Designing a minibinder for a DUF4158 protein

The target is a DUF4158 domain-containing protein from Chloroflexota, possibly just one domain of it.

Target sequence: MSESAFSHEELLRDAKFKPEDIAEIHQRRRDNNRLGFAYQLAFVRLTNRLPAQQPLEILDELLTYVAVQLDIPGPAIAEYQQRRQTIVEHGGAVVDYLGLRSFGEGEIQADIYGRFREVP

Starting binder, 74 residues: MSFEETFLKFLKLYYRRGRKSLAEISAEVGEPFARLLIAFLLAYSDEFEQGSFSEEEMRRLARKGVRLYERWRQ

Predicted complex (target, then binder):
């Protein structure tokens, strides 16, 4: 089955980077790290979960859109895949960044990771 | 038609018709190129909505898209 996992409207709403996002992405210096971090950021915004980390779960349409926005070739993601510790660390950094962006609700990682897996 | 002229053709179509044209563009272009072209159009959608792109700017964007595509294939 073909999988356009997201509509074009969803991509524009949730995966188009704002200037603040670009600044956060650019704290990494290398293209593969910028691409990988930004991809995870967009993935979380669209799906409310982290992609699988080992190997990094790749949605080609999303990777393509992220790569174009950064002017980085998408195949740079292959180098990123070899950086297992970096992938995990960036996942955490994405959660931290987004939690700070949505602090009005309070419980940052619960909102992103598992969404009420343990109800008190 | 060259990749540059193809990008330019669809940039002009998008500029004229906006986001409404994305389904038409996707249907006409074919899988590996369509994904890249659509991503490019989405990335510049706000600029196109403002209606201020000159022919020269559209050609510059088309060249950027071709260069990215060429790097992508390696």
């Amino acid at each position: 089955m073909s999988e356009s996992a997201f509509s074009h409207e969803e991509l524009l709403r949730d995966a188009k980077f704002k200037p603040e996002d670009i600044a956060e992405i650019h704290q990494r210096r290398r293209d593969n790290n910028r691409l990988g971090f930004a991809y995870q950021l967009a993935f979380v915004r669209l799906t409310n979960r982290l992609p699988a980390q080992q190997p990094l779960e790749i949605l080609d349409e999303l990777l393509t859109y992220v790569a174009v926005q950064l002017d980085i070739p998408g195949p740079a993601i292959a180098e990123y895949q070899q950086r297992r510790q970096t992938i995990v660390e960036h996942g955490g950094a994405v959660v931290d960044y987004l939690g700070l962006r949505s602090f009005g609700e309070g419980e940052i990682q619960a909102d992103i990771y598992g969404r009420f897996r343990e109800v008190p | 038609m060259s990749f540059e002229e193809t990008f330019l053709k669809f940039l002009k179509l998008y500029y004229r018709r906006g986001r409404k044209s994305l389904a038409e563009i996707s249907a006409e272009v074919g899988e590996p190129f369509a994904r890249l072209l659509i991503a490019f159009l989405l990335a510049y959608s706000d600029e196109f909505e403002q209606g201020s792109f000159s022919e020269e700017e559209m050609r510059r964007l088309a060249r950027k898209g071709v260069r990215l595509y060429e790097r992508w294939r390696q």

The site spans the target's helical residues H8 to L12, the loop residue K16, and the stretch from D60 to I77, which is helical apart from the D71–P73 loop. All structures and binding outcomes here are computed predictions, not observations. Each step alters the binder and is compared with the working design, the best so far. Changes carry forward only where stated.

1. What does R35→I/F40→P do? In binder helix 3, R35 rests on target D60, E61 and T64, and F40 on target V68. Result: The pair is predicted to be strongly deleterious. No reliable bound structure emerges, perhaps because proline disrupts the helix.

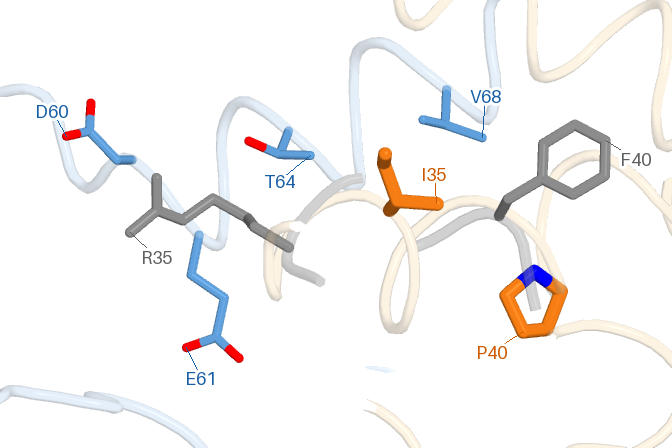
R35→I/F40→P overlaid on the earlier pose near target D60, E61, T64 and V68, with old side chains gray, new ones orange and target residues blue. Throughout, dashed lines are the polar contacts of just the one model drawn; the text follows the consensus of the predictions, so the two can differ.

2. How does R19→L/A39→Y fare? R19, in helix 2, forms a salt bridge with target E9 and touches L12; A39, in helix 3, sits against target T64, Y65 and V68. Result: It is expected to reduce affinity. The binding mode becomes uncertain; tyrosine may crowd the space alanine fills, and leucine cannot form the salt bridge.

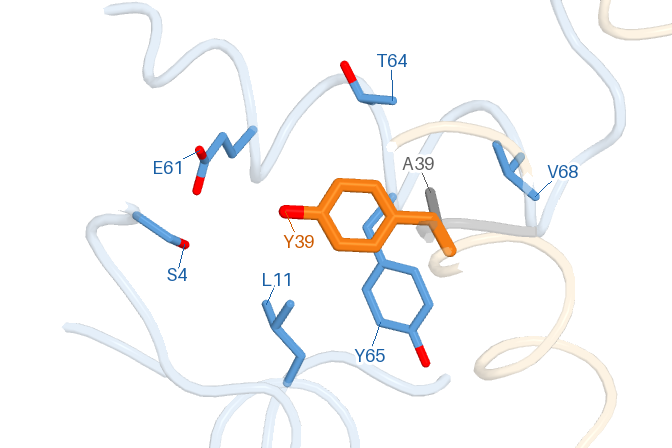
A39→Y near target T64, Y65 and V68.

3. What follows from E24→A/K64→R? E24, in helix 2, has no lasting target contact, and K64, in helix 4, grazes target D71. Result: The changes are predicted to be beneficial and enter the working design. Neither new residue holds a steady contact. Binder L68 now reaches target D71, but the contacts hardly explain the gain.

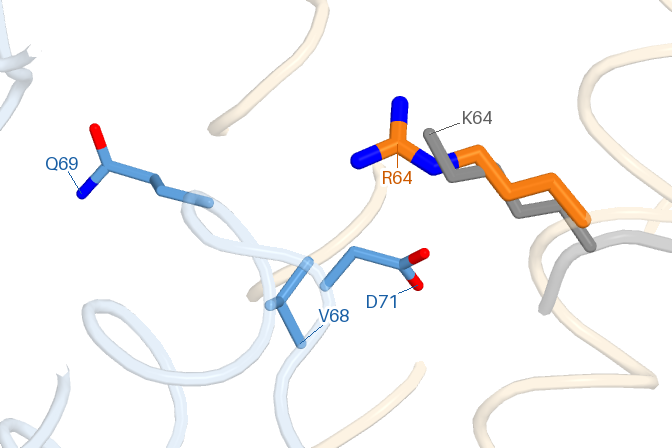
K64→R near target V68, Q69 and D71.

4. What about A43→L/W72→A? A43, in helix 3, has a backbone hydrogen bond with target K16; W72, in helix 4, covers target T64, A67 and P73 to P75. Result: The combination is predicted to be neutral. Leucine keeps the bond and adds packing on target K16, Y65 and Q69, while alanine retains only P75. Binder L22 and I38 lose target H8, and binder R19 loses L12. Gains and losses may cancel.

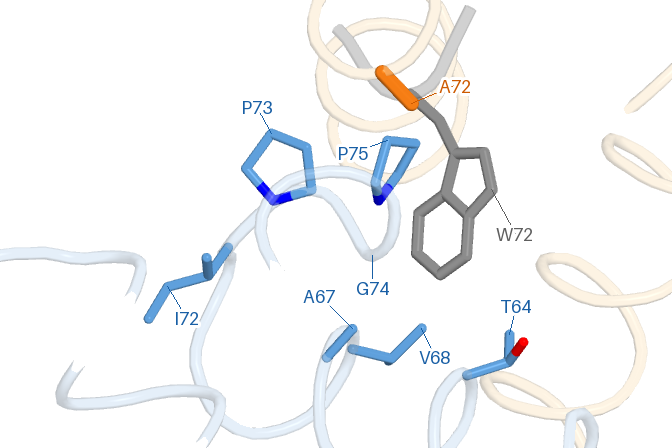
W72→A near target T64, A67 and P73 to P75.

5. How does R19→N/F40→L/R64→K/L68→V compare? R19 touches target L12 and F40 target V68. R64 has no steady partner, and L68, in helix 4, lies on target V68, D71 and P73. Result: The set is expected to reduce affinity sharply. With no dependable pose, the cause cannot be assigned.

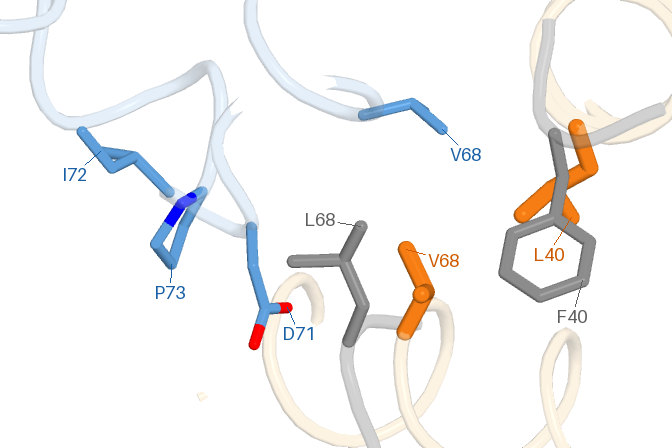
L68→V/F40→L near target V68, D71, I72 and P73.

6. What does L36→H/F40→I/L68→H/R71→A do? L36, in helix 3, brushes target T64 and V68; F40 and L68 share target V68, with L68 also meeting D71 and P73. R71, in helix 4, bonds to target D71 and touches P73. Result: These changes are expected to enhance affinity and are kept. Binder H36 packs on target T64, I40 on V68, and A71 on P75. Binder H68 meets target V68 and I72 and hydrogen-bonds to D71. Binder R67 gains a salt bridge to D71, and R64 a hydrogen bond to target V68's backbone. This new polar network may outweigh the loss of R71's bonds and of binder W72's hold on target T64 and A67.

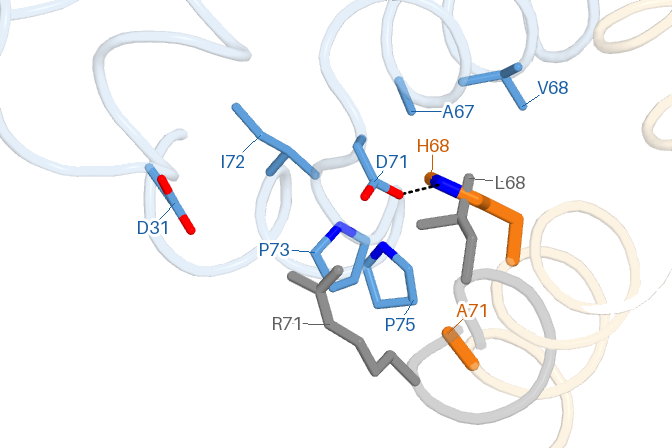
L68→H/R71→A near target V68, D71, I72, P73 and P75.

7. What comes of A43→G/A71→H? A43 has its backbone bond with target K16, and A71 touches target P75. Result: A strongly deleterious effect is predicted. Histidine adds target P73, but glycine loses the K16 bond, and binder R35 and A39 shed contacts. Glycine's flexibility may loosen helix 3.

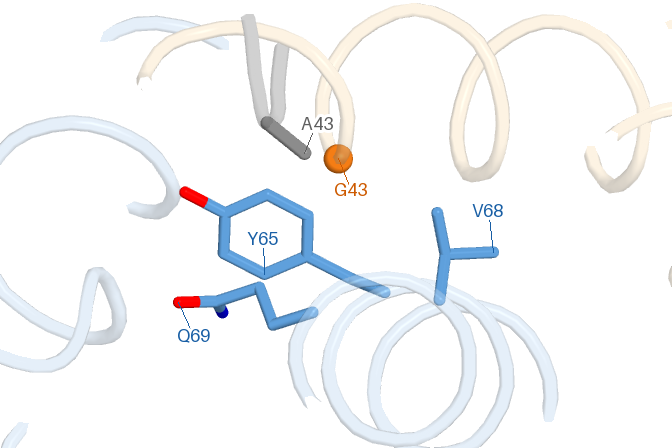
A43→G near target Y65, V68 and Q69.

8. How does A39→I/E47→S fare? A39 lies against target T64, Y65 and V68, while E47, in helix 3, skims target K16. Result: The pair is expected to reduce affinity greatly. Isoleucine trades target V68 for E61, serine has no steady contact, and binder L22 and R35 lose packing. The branched side chain may push helix 3 out of place.

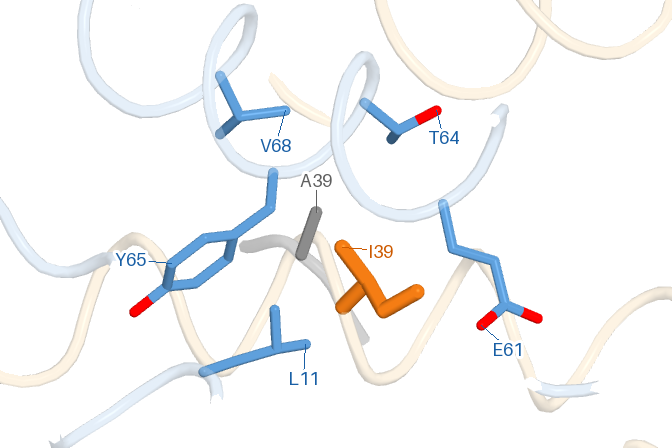
A39→I near target E61, T64, Y65 and V68.

9. What about R19→Y/L42→K/A43→L/W72→L? R19 grazes target E9 and L12; L42, in helix 3, nestles among target H8, L11, L12 and Y65. A43 bonds to target K16, and W72 meets target L63, G74 and P75. Result: This set is predicted to be highly deleterious. The model finds no convincing complex. Placing a charge in L42's largely nonpolar pocket is one plausible cause.

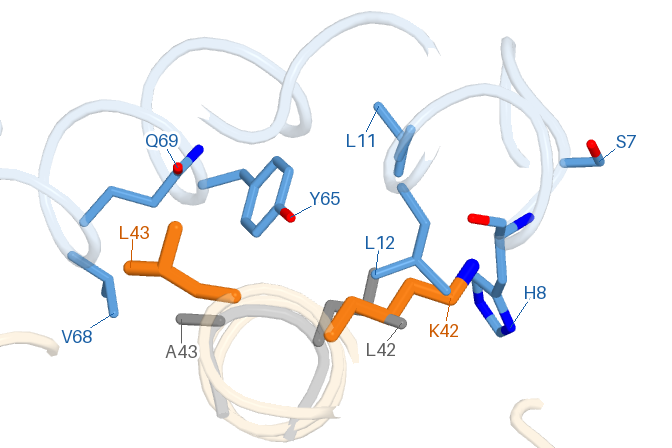
L42→K/A43→L overlaid on the earlier pose near target H8, L11, L12, Y65 and V68.

10. What follows from A43→D/R67→F? A43 bonds to target K16, and R67, in helix 4, pairs with target D71. Result: The changes are expected to reduce affinity severely, leaving the pose unresolved. Phenylalanine cannot keep the salt bridge, and aspartate may be costly to bury beside target Y65 and V68.

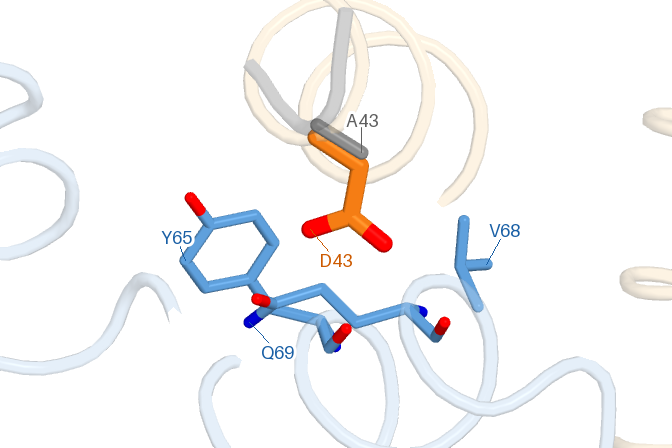
A43→D overlaid on the earlier pose near target Y65, V68 and Q69.

11. How does I40→N/R64→L compare? I40 packs on target V68; R64 hydrogen-bonds to that valine's backbone and now forms a salt bridge with target D71. Result: The prediction is strongly deleterious. Asparagine only skims target V68, and leucine only skims D71. Swapping nonpolar and polar character probably mismatches both partners.

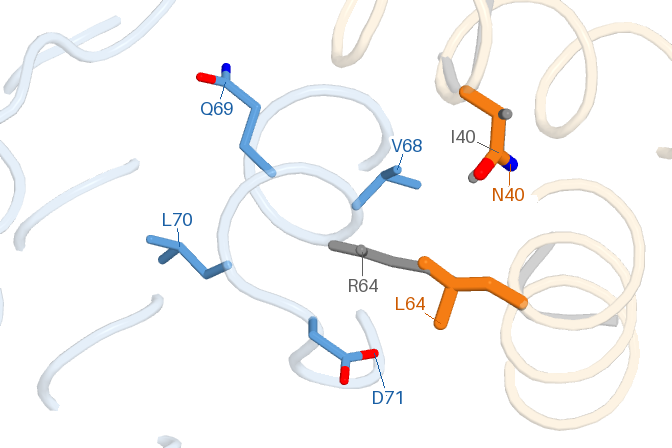
R64→L/I40→N near target V68 to D71.

12. What does L22→V/A43→L do? L22, in helix 2, touches target H8, and A43 bonds to target K16. Result: The pair is predicted to be beneficial and joins the working design. Valine keeps target H8, which binder R19 now also touches. Leucine preserves the backbone bond and adds target V68 and Q69. That extra packing may outweigh binder D46's lost salt bridge with K16.

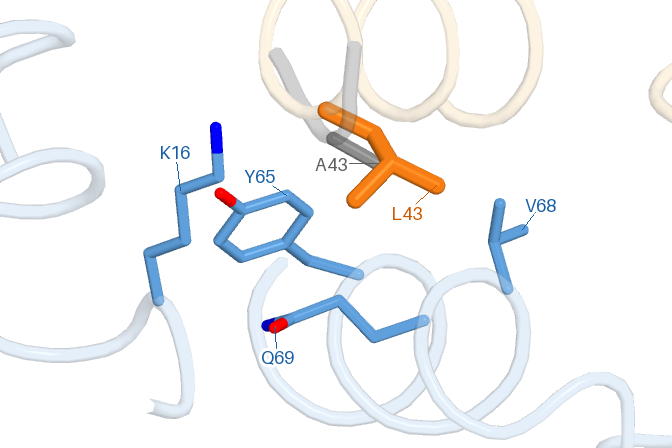
A43→L near target K16, Y65, V68 and Q69.

13. What comes of W72→A/R73→V? W72 rests on target L63, G74 and P75; its neighbor R73 has no lasting contact. Result: It is expected to reduce affinity. Alanine barely reaches target P75, which binder A71 also loses, and valine finds no partner. The missing indole ring is the likelier cause.

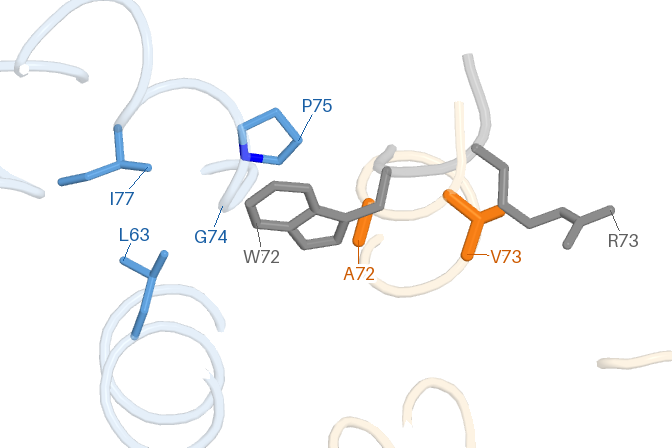
W72→A/R73→V near target L63, G74, P75 and I77.

14. How does I25→V/Q50→R fare? Neither I25, in helix 2, nor Q50, in helix 3, steadily touches the target. Result: The effect is predicted to be neutral. Both replacements likewise lack steady contacts, which probably explains it, though binder R19 loses target H8.

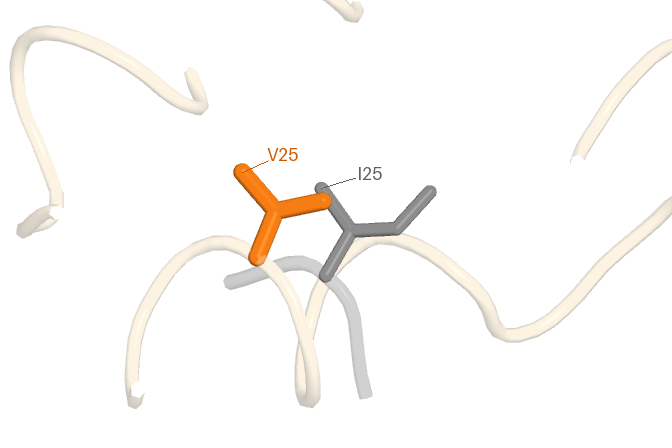
I25→V, with no target residue near enough to draw.

15. What about I38→R/A39→K? I38, in helix 3, packs on target H8, and A39 on target T64, Y65 and V68. Result: These changes are expected to reduce affinity markedly. No trustworthy pose remains, and long, charged side chains probably fit this close-packed face poorly.

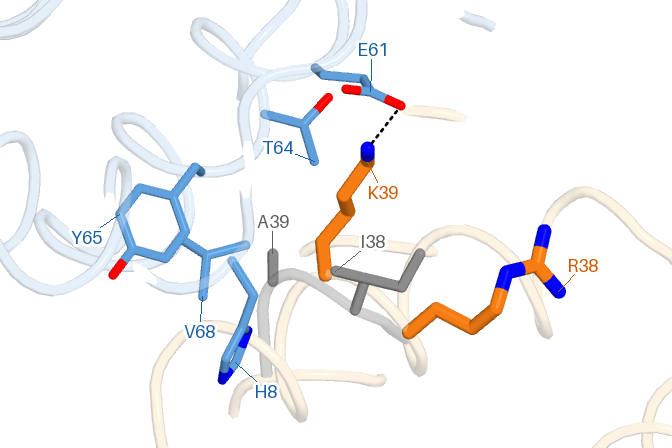
A39→K/I38→R near target H8, T64, Y65 and V68.

16. What follows from R35→L/R67→S? R35 lies along target D60, E61 and T64, and R67 pairs with target D71. Result: A neutral outcome is predicted. Leucine keeps the same partners, serine gives up the salt bridge, and binder L43 loses target V68. Packing seems to matter more than charge at binder position 35, and R67's bridge appears dispensable here.

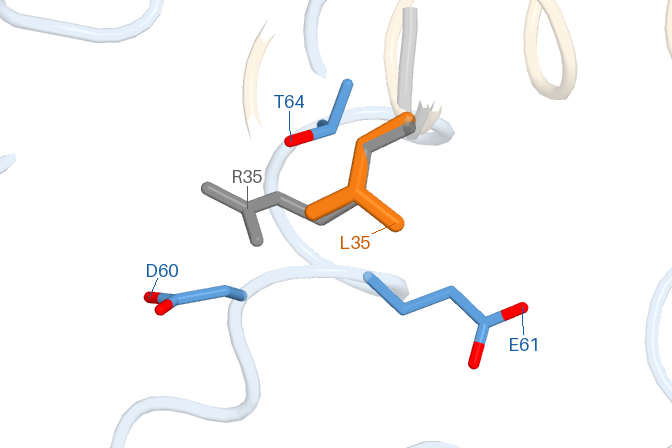
R35→L near target D60, E61 and T64.

17. How does R67→N/H68→R compare? R67 pairs with target D71; H68 hydrogen-bonds to it and packs on target V68 and I72. Result: The pair is predicted to be strongly deleterious, with no settled binding mode. Since step 16 tolerates losing R67, suspicion falls on replacing the compact histidine ring.

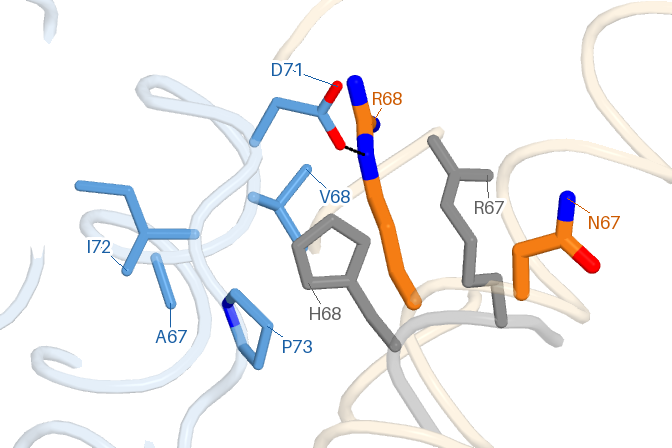
H68→R/R67→N near target V68, D71 and I72.

18. What does R19→E/H68→R do? R19 touches target H8, and H68 sits against target V68, D71 and I72. Result: It is expected to reduce affinity steeply, and the pose is uncertain. This fits step 17, although glutamate could also be repelled by target E9.

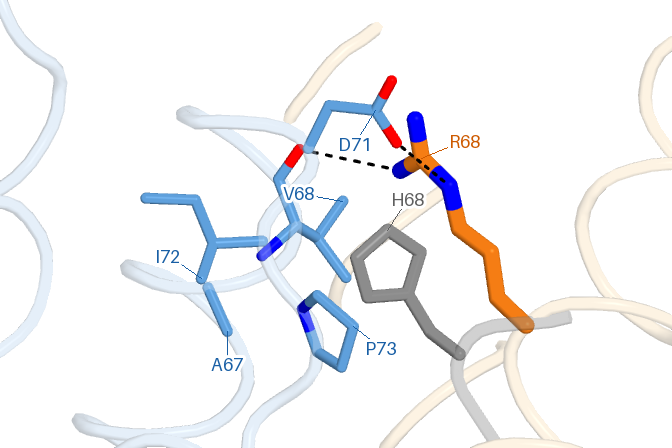
H68→R near target V68, D71 and I72.

19. What comes of H36→F/A39→N? H36 touches target T64, and A39 meets target T64, Y65 and V68. Result: The changes are predicted to be highly deleterious. Phenylalanine keeps target T64 and asparagine adds hydrogen bonds to it, but binder R35 loses target D60 and E61, and binder S45 loses L12. The new bonds may not repay the disturbed packing.

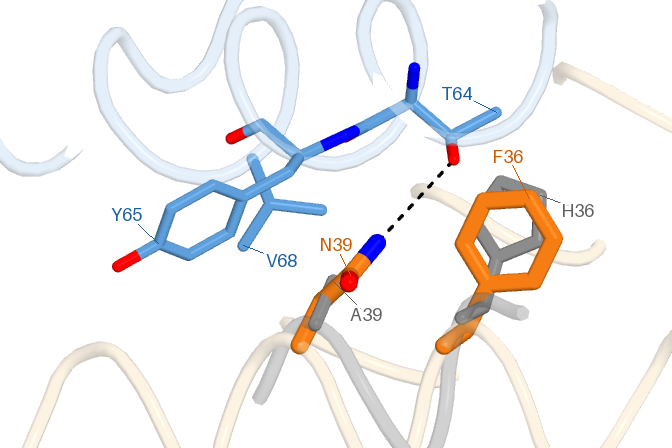
A39→N/H36→F near target T64, Y65 and V68.

The best design comes from step 12 and carries L22→V/E24→A/L36→H/F40→I/A43→L/K64→R/L68→H/R71→A. It has a confidently modelled interface and is expected to enhance affinity greatly over the start.

Final binder: MSFEETFLKFLKLYYRRGRKSVAAISAEVGEPFARHLIAILLLYSDEFEQGSFSEEEMRRLARRGVRHYEAWRQ

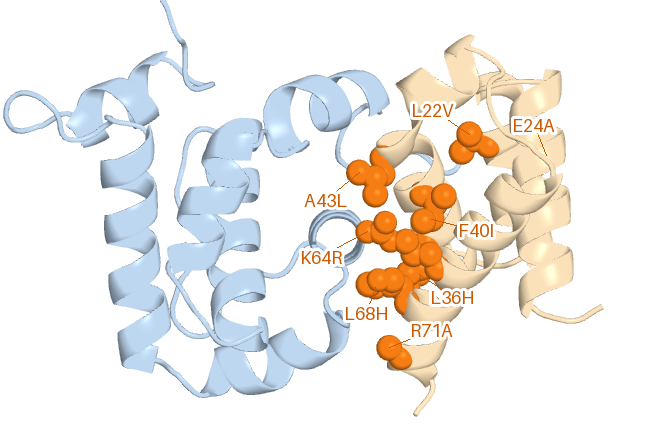
The final complex, with the target pale blue, the binder pale orange and changed side chains as orange spheres.

Because changes always come in groups, individual preferences are inferences. The predictions favor a close-packed binder helix 3: small A39 against target T64, Y65 and V68, nonpolar I40 and L43 around target V68, and L42 among target H8, L11, L12 and Y65. Binder V22 and I38 cover target H8, and position 35 accepts arginine or leucine. On helix 4, the predictions favor R64 and H68 bonding to target D71, and a bulky W72 over target L63, G74 and P75. They argue against enlarging binder A39, putting proline or glycine in helix 3, placing polar or charged residues on its nonpolar face, and replacing H68 with arginine.